# Antibody Fv variants against a Gigaspora lipid-recognition protein

The target was the MD-2-related lipid-recognition domain-containing protein from Gigaspora.

Target sequence: MLYMANANDPFIPCEDGTLMNSVFWDPDPLGGPGSSVSFNILQRFDNPTAEATLEFAFLDANSKHTSGVTYNLIPNTTNINFTYPMLVPQFLPPQYIVQVQVVEAEGIGDPVVLCCVRFPRFG

Starting heavy (HC) and light (LC) variable domains, each numbered sequentially: VH: QVQLVESGGGVVQPGRSLRLSCAASGFTLSDIGTHWVRQAPGKGLEWVAVIRRDESKKYYADSVKGRFTISRDNSKNTLYLQMNSLRAEDTAVYYCARESQVFGARVLAFDIWGQGTMVTVSS VL: DIQMTQSPSTLSASVGDRVTITCRASQSIYDELAWYQQKPGKAPKLLIYKASTLQSGVPLRFSGSGSGTEFTLTISSLQPDDFATYYCQQYRSGLTFGQGTKVEIK

Computed backbone of the complex, before any changes:
Amino acid sequence: MLYMANANDPFIPCEDGTLMNSVFWDPDPLGGPGSSVSFNILQRFDNPTAEATLEFAFLDANSKHTSGVTYNLIPNTTNINFTYPMLVPQFLPPQYIVQVQVVEAEGIGDPVVLCCVRFPRFG
Amino acid sequence: QVQLVESGGGVVQPGRSLRLSCAASGFTLSDIGTHWVRQAPGKGLEWVAVIRRDESKKYYADSVKGRFTISRDNSKNTLYLQMNSLRAEDTAVYYCARESQVFGARVLAFDIWGQGTMVTVSS
Amino acid sequence: DIQMTQSPSTLSASVGDRVTITCRASQSIYDELAWYQQKPGKAPKLLIYKASTLQSGVPLRFSGSGSGTEFTLTISSLQPDDFATYYCQQYRSGLTFGQGTKVEIK
Repeated sequence: MLYMANANDPFIPCEDGTLMNSVFWDPDPLGGPGSSVSFNILQRFDNPTAEATLEFAFLDANSKHTSGVTYNLIPNTTNINFTYPMLVPQFLPPQYIVQVQVVEAEGIGDPVVLCCVRFPRFG
Repeated sequence: QVQLVESGGGVVQPGRSLRLSCAASGFTLSDIGTHWVRQAPGKGLEWVAVIRRDESKKYYADSVKGRFTISRDNSKNTLYLQMNSLRAEDTAVYYCARESQVFGARVLAFDIWGQGTMVTVSS
Repeated sequence: DIQMTQSPSTLSASVGDRVTITCRASQSIYDELAWYQQKPGKAPKLLIYKASTLQSGVPLRFSGSGSGTEFTLTISSLQPDDFATYYCQQYRSGLTFGQGTKVEIK
């Protein structure tokens, strides 16, 4: 059974990474292109992160990436408890998926998805 | 004044070895990832290797893995590339390059480059 | 490996022209893209990182845009100093450069 405290609904797991602990944003559904949105993230890590980024992606209905924003985490992060403001993309498709993930890549190594969640918004 | 200066290039026969040096001034090599990037005559840029702040974290392009070794001498503030089993396709200008330091973002782009040193591998 | 394809390979332009160079990634690189300028016999010079952020000291006539797989470098009004070869570079997974775009005097 998938559980995520204080999260927008519905949500589904990603192909890689564990389910994120808590992801909430307002407004949901997103406002028009260029409007403001804030993402509240709570995430705990079993091991301190090395070189990790928090990544927000807006996918189309076929899961194709259309836009995204990345934030660098400080080294040795054990938890995230923070609100991330951003703008709704200029070219958000009418049916979209909001994907939030934390990815770790040491140097130029292949990214490893630590945790991830997707929020389909098809209606 | 931040500067990187490469040396040690030359003409060598296939199968031989060569060691390149990259002397840094105006910053400390142990504080940031530093890379080797090469450019064959009349061709584009190809990434070769990196050593991270943690010296045990070294990464190589597949084309050189097992033949080249990157290292750093912190007391001399100098980066090295040991090139063994050289091949004709290793002929290039070799640059050392410093990663950008950008607060709040993962950036593996290079803001400082040396002038390059030419390596020619021919029989 | 993520392949980076630039277009055009070469373009001819006059001083004052608006120049657009494109770079396509074989898979999403989010905004993890840089642009470089290189003149013959010189090392590359960083122009733009994170797709659209201008490096310190780079003239305001340079700009970058795009996210995902499609990226554009624009020079709003070409100057004599801008005749050079331009490279894009992704840093999402590994580090790969585009093939380059040479900007020549028309």

All structures were predicted, and each statement about binding reflects a computed assessment of their interfaces rather than a measurement.

## 1. HC Y59N, LC S28H and LC K50R

In the starting design, which served as the reference, HC Tyr59 lay against target Gly107 and Ile108. LC Ser28 hydrogen-bonded to target His65, and LC Lys50 to target Thr70. Changing all three weakened predicted binding, and the candidate was dropped. No reliable binding arrangement emerged, so the loss could not be traced to any one change.

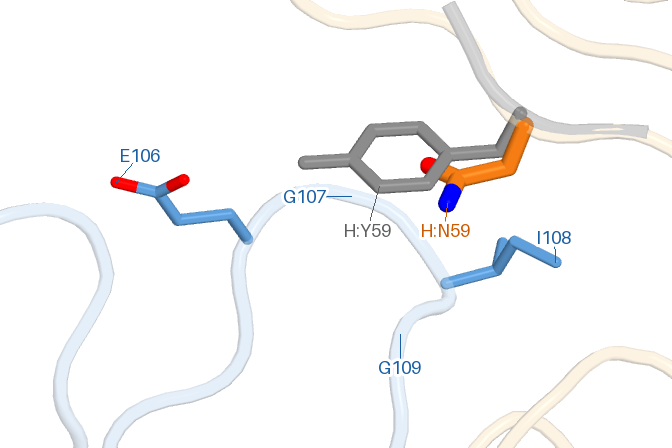
HC Y59N is overlaid on the reference pose near target Glu106, Gly107, Ile108 and Gly109, with the old side chain gray, the new one orange and target residues blue. Each close-up shows one of several predicted models, with close polar atoms joined by dashes; the text counts only contacts that most of the models share.

## 2. HC H35R

HC His35, in CDR-H1, made no persistent contact with the target. With arginine there, predicted binding was weaker, and the reference stood. The complex could not be modelled with confidence. A long, charged side chain may have disturbed the neighboring antibody residues that received target Ile108.

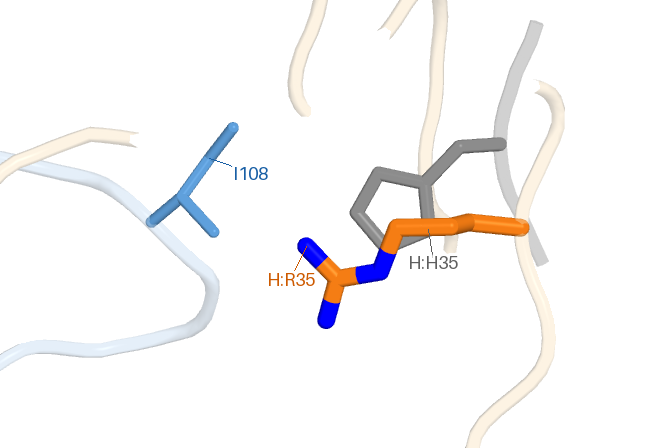
HC H35R is shown with target Ile108.

## 3. LC G94D

The backbone of LC Gly94, in CDR-L3, hydrogen-bonded to that of target Ile108. The aspartate candidate was predicted to bind more weakly and was set aside. Its placement was uncertain, but aspartate may have restricted the loop's shape or brought charge too close to the hydrophobic isoleucine.

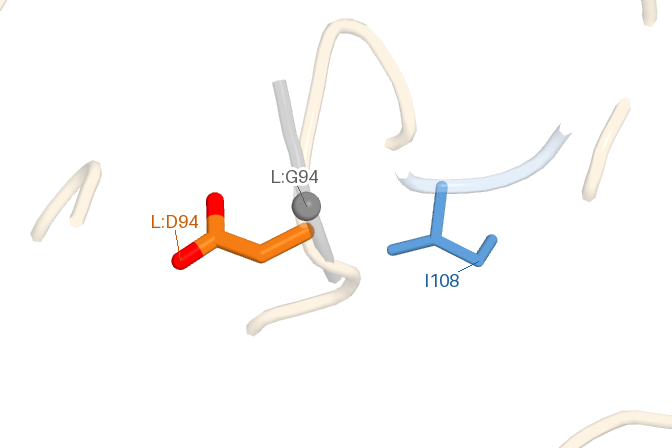
LC G94D is shown with target Ile108.

## 4. HC V50A

HC Val50, in CDR-H2, only grazed target Ile108. Shortening it to alanine left predicted binding about the same, and valine was kept.

HC Ala50 had no lasting target contact. HC Arg52 switched its salt bridge from target Glu51 to Glu106, HC Tyr59 reached target Gly109, and HC Leu108 met target Gly107, while LC Gly94 lost its backbone hydrogen bond. These gains and losses apparently balanced.

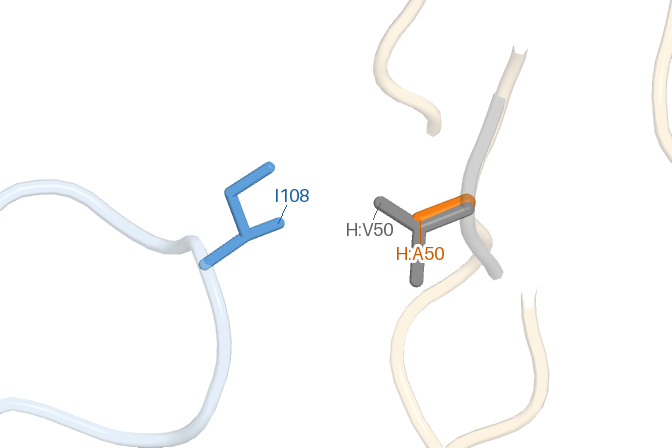
HC V50A appears beside target Ile108, with the reference overlaid on the new pose.

## 5. HC Y59L

Leucine replaced HC Tyr59, the CDR-H2 residue resting on target Gly107 and Ile108. Predicted binding was essentially unchanged, so the reference remained.

HC Leu59 still touched target Ile108, HC Leu108 took up contact with target Gly107, and LC Asp31 gained a hydrogen bond to the backbone of target Thr70. A nonaromatic hydrophobic side chain therefore seemed sufficient here.

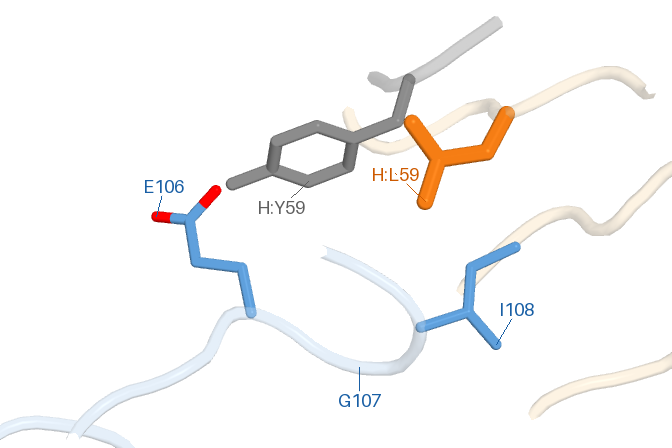
HC Y59L is shown with target Glu106, Gly107 and Ile108.

## 6. HC Y59K, LC R92H and LC L95M

In the reference, HC Tyr59 touched target Gly107 and Ile108. Within CDR-L3, LC Arg92 formed a salt bridge with target Glu55, and LC Leu95 leaned on target Ile108. Together, the changes gave weaker predicted binding and were discarded.

No dependable pose was obtained. Histidine, being shorter than arginine and mostly neutral, would probably not sustain the salt bridge, although either accompanying change could also have contributed.

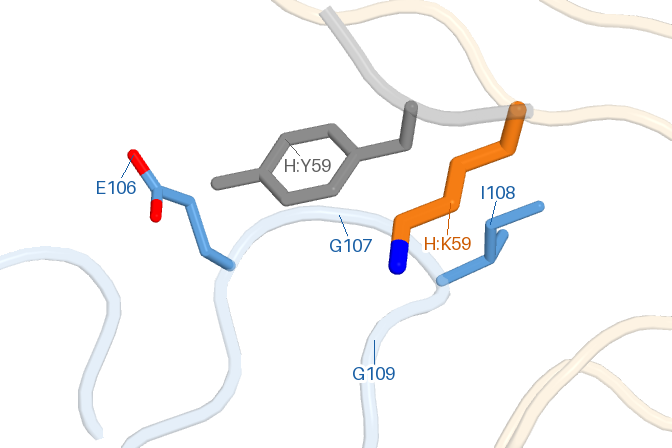
HC Y59K is shown with target Glu106, Gly107, Ile108 and Gly109.

## 7. LC L95K

This change put a charged side chain where LC Leu95 had contacted target Ile108. Predicted binding held roughly level, and leucine stayed in the reference.

LC Lys95 made no consistent target contact, and hydrogen bonds from HC Arg106 to target Gly107 and from LC Ser28 to target His65 disappeared. LC Asp31 gained contacts with target Val69 and the Thr70 backbone, which may have compensated.

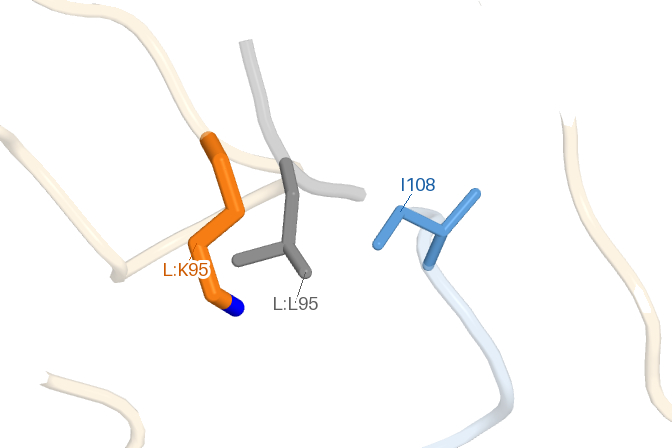
LC L95K is shown with target Ile108.

## 8. LC R92Y

LC Arg92, the salt-bridge partner of target Glu55, was changed alone to tyrosine. Weaker predicted binding followed, and arginine was retained. The new contacts could not be assigned reliably, but the result suggested that a positive charge facing this glutamate mattered, and that a neutral ring could not substitute.

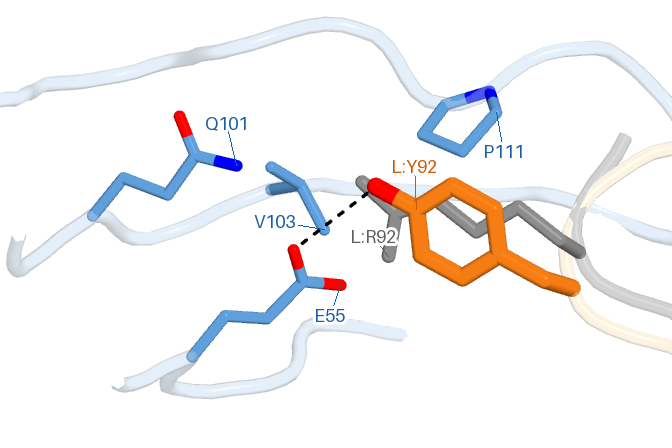
LC R92Y is shown with target Glu55, Gln101, Val103 and Pro111.

## 9. HC R52Y

HC Arg52, in CDR-H2, formed a salt bridge with target Glu51. With tyrosine in its place, predicted binding was far stronger, and this candidate became the reference.

HC Tyr52 lay against target Gly107 and hydrogen-bonded to the backbone of target Ile108. Glycine leaves the main chain accessible to a flat ring, and tyrosine adds a hydroxyl able to bond with it. That fit was probably worth more than a salt bridge competing with water.

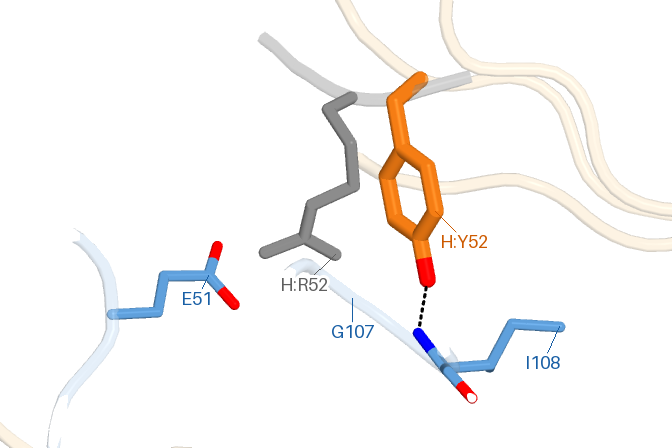
HC R52Y is shown with target Glu51, Gly107 and Ile108.

## 10. HC Y52M

Methionine replaced HC Tyr52, which had engaged target Gly107 and the Ile108 backbone. Predicted binding was weaker than for the new reference, so tyrosine was carried forward.

HC Met52 touched target Glu106 instead, and LC Asp31 gained a hydrogen bond to the backbone of target Thr70. Hydrophobic bulk alone apparently could not replace the ring and its hydroxyl.

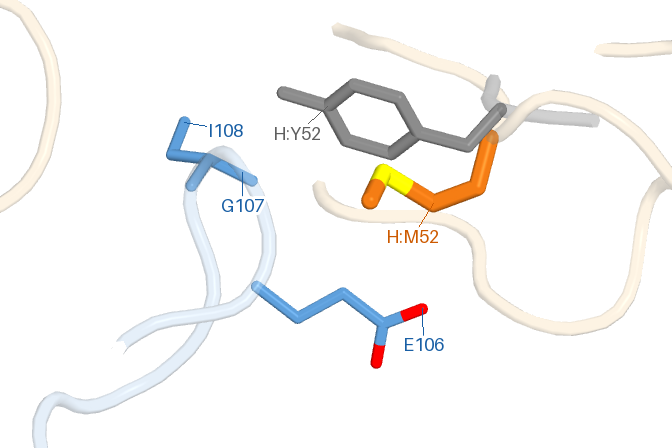
HC Y52M appears with target Glu106, Gly107 and Ile108, with the reference overlaid on the new pose.

## 11. LC Y30N

LC Tyr30, in CDR-L1, sat against target Glu55, Ala57, His65 and Thr70 and hydrogen-bonded to target Gln99 and Gln101. Asparagine made predicted binding far weaker and was not adopted. The model gave no trustworthy placement. The small amide was probably unable to cover the surface that the ring had spanned.

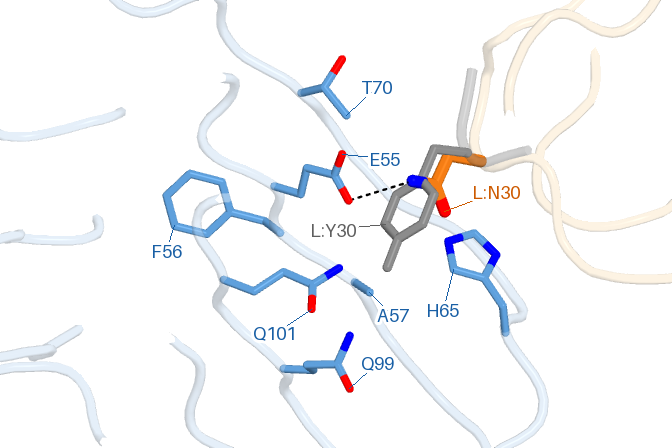
LC Y30N is shown with target Glu55, Phe56, Ala57, His65, Thr70, Gln99 and Gln101.

## 12. HC G104N

HC Gly104, in CDR-H3, lightly brushed target Asn72. The change to asparagine made little difference to predicted binding, and the reference was unaltered.

HC Asn104 hydrogen-bonded to target Asn72 through its own backbone, and LC Tyr30 gained contact with target Val69. The new bond may have done little more than replace one with water.

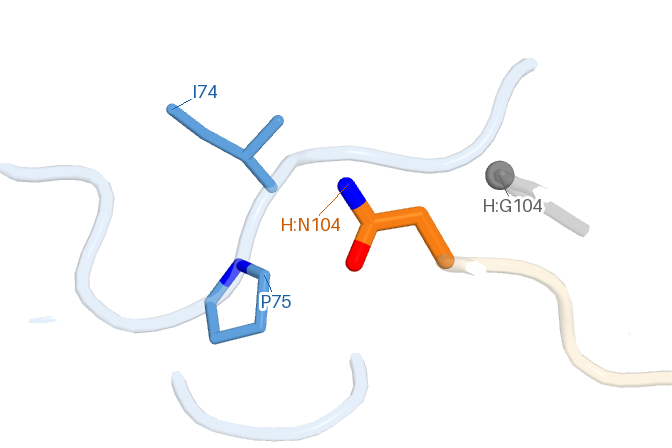
HC G104N is shown with target Ile74 and Pro75.

## 13. HC F103E, HC G104N and LC Y30H

HC Phe103, in CDR-H3, had no stable target contact, and HC Gly104 scarcely reached target Asn72. LC Tyr30 covered target Glu55, Ala57, His65 and Thr70 while bonding to target Gln99 and Gln101. The combination was predicted to bind more strongly and became the reference.

LC His30 hydrogen-bonded to target Glu55 and rested against it and His65. HC Asn104 again made its backbone bond to target Asn72, while HC Glu103 found no steady partner. HC Arg106 gained contact with target Ala105, and LC Ser67 a hydrogen bond to target His65, while LC Lys50 lost its bond to the target Thr70 backbone.

Histidine may have preserved ring packing that asparagine at LC position 30 could not. However, no single change could be credited: HC G104N had been neutral alone, and the others were not isolated.

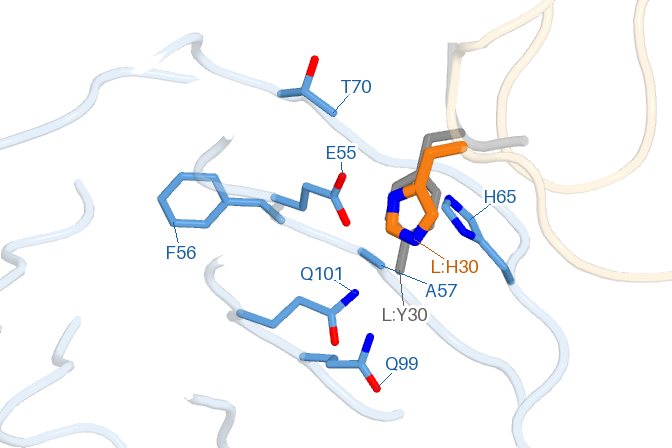
LC Y30H is shown with target Glu55, Phe56, Ala57, His65, Thr70, Gln99 and Gln101.

## 14. HC R106S, HC L108F and LC S28L

In CDR-H3, HC Arg106 touched target Glu51 and Ala105 and bonded to the Gly107 backbone, while HC Leu108 contacted target Gly107 and Ile108. LC Ser28 hydrogen-bonded to target His65. Predicted binding became much weaker with these changes, and the reference was kept.

The candidate had no well-defined pose. Loss of the arginine's reach, crowding by phenylalanine and removal of the serine hydroxyl were all plausible causes, but could not be separated.

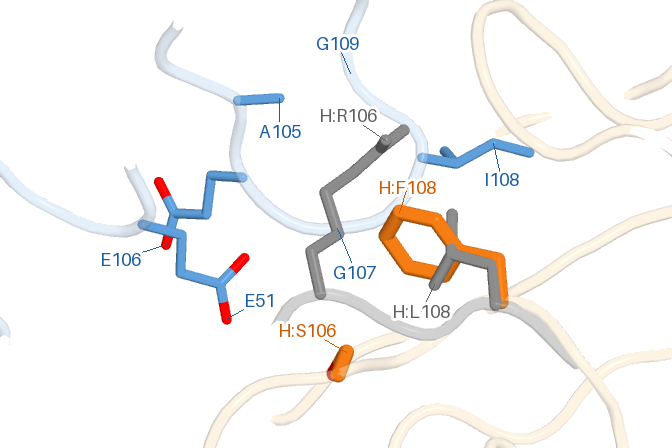
HC R106S and HC L108F are overlaid on the reference pose with target Glu51, Ala105, Glu106, Gly107, Ile108 and Gly109.

## Final design and target preferences

Candidate 13 was the best overall, carrying HC R52Y, HC F103E, HC G104N and LC Y30H. Its predicted binding was far stronger than that of the starting design, and its interface was modelled with moderate confidence.

Final sequences: VH: QVQLVESGGGVVQPGRSLRLSCAASGFTLSDIGTHWVRQAPGKGLEWVAVIYRDESKKYYADSVKGRFTISRDNSKNTLYLQMNSLRAEDTAVYYCARESQVENARVLAFDIWGQGTMVTVSS VL: DIQMTQSPSTLSASVGDRVTITCRASQSIHDELAWYQQKPGKAPKLLIYKASTLQSGVPLRFSGSGSGTEFTLTISSLQPDDFATYYCQQYRSGLTFGQGTKVEIK

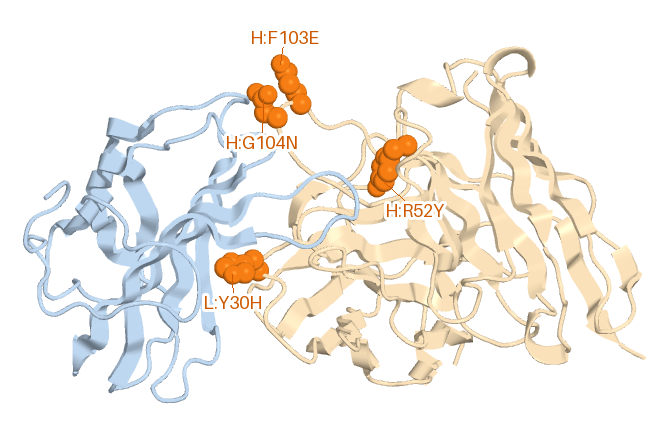
The final complex is shown with the target pale blue, the binder pale orange and side chains that differ from the start as orange spheres.

The predictions favored aromatic and hydrophobic packing around the target's Gly107–Ile108 loop, supplied by HC Trp47, Val50, Tyr52, Tyr59 and Leu108 and by LC Leu95. The clearest preference was for tyrosine over arginine or methionine at HC position 52, where it both covered the loop and bonded to its backbone. HC V50A, HC Y59L and LC L95K were each tolerated.

Around target Glu55, the predictions favored a positive charge at LC position 92 and a ring capable of hydrogen bonding, tyrosine or histidine, at LC position 30. Supporting polar contacts joined HC Lys57 to target Glu106, HC Arg106 to target Gly107, LC Ser28 to target His65, and LC Asp31 and Lys50 to target Thr70.

In these models, the changes to avoid were a small amide at LC position 30, tyrosine at LC position 92, aspartate at LC position 94 and arginine at HC position 35. Every candidate that replaced three established contact residues at once was also predicted to bind more weakly.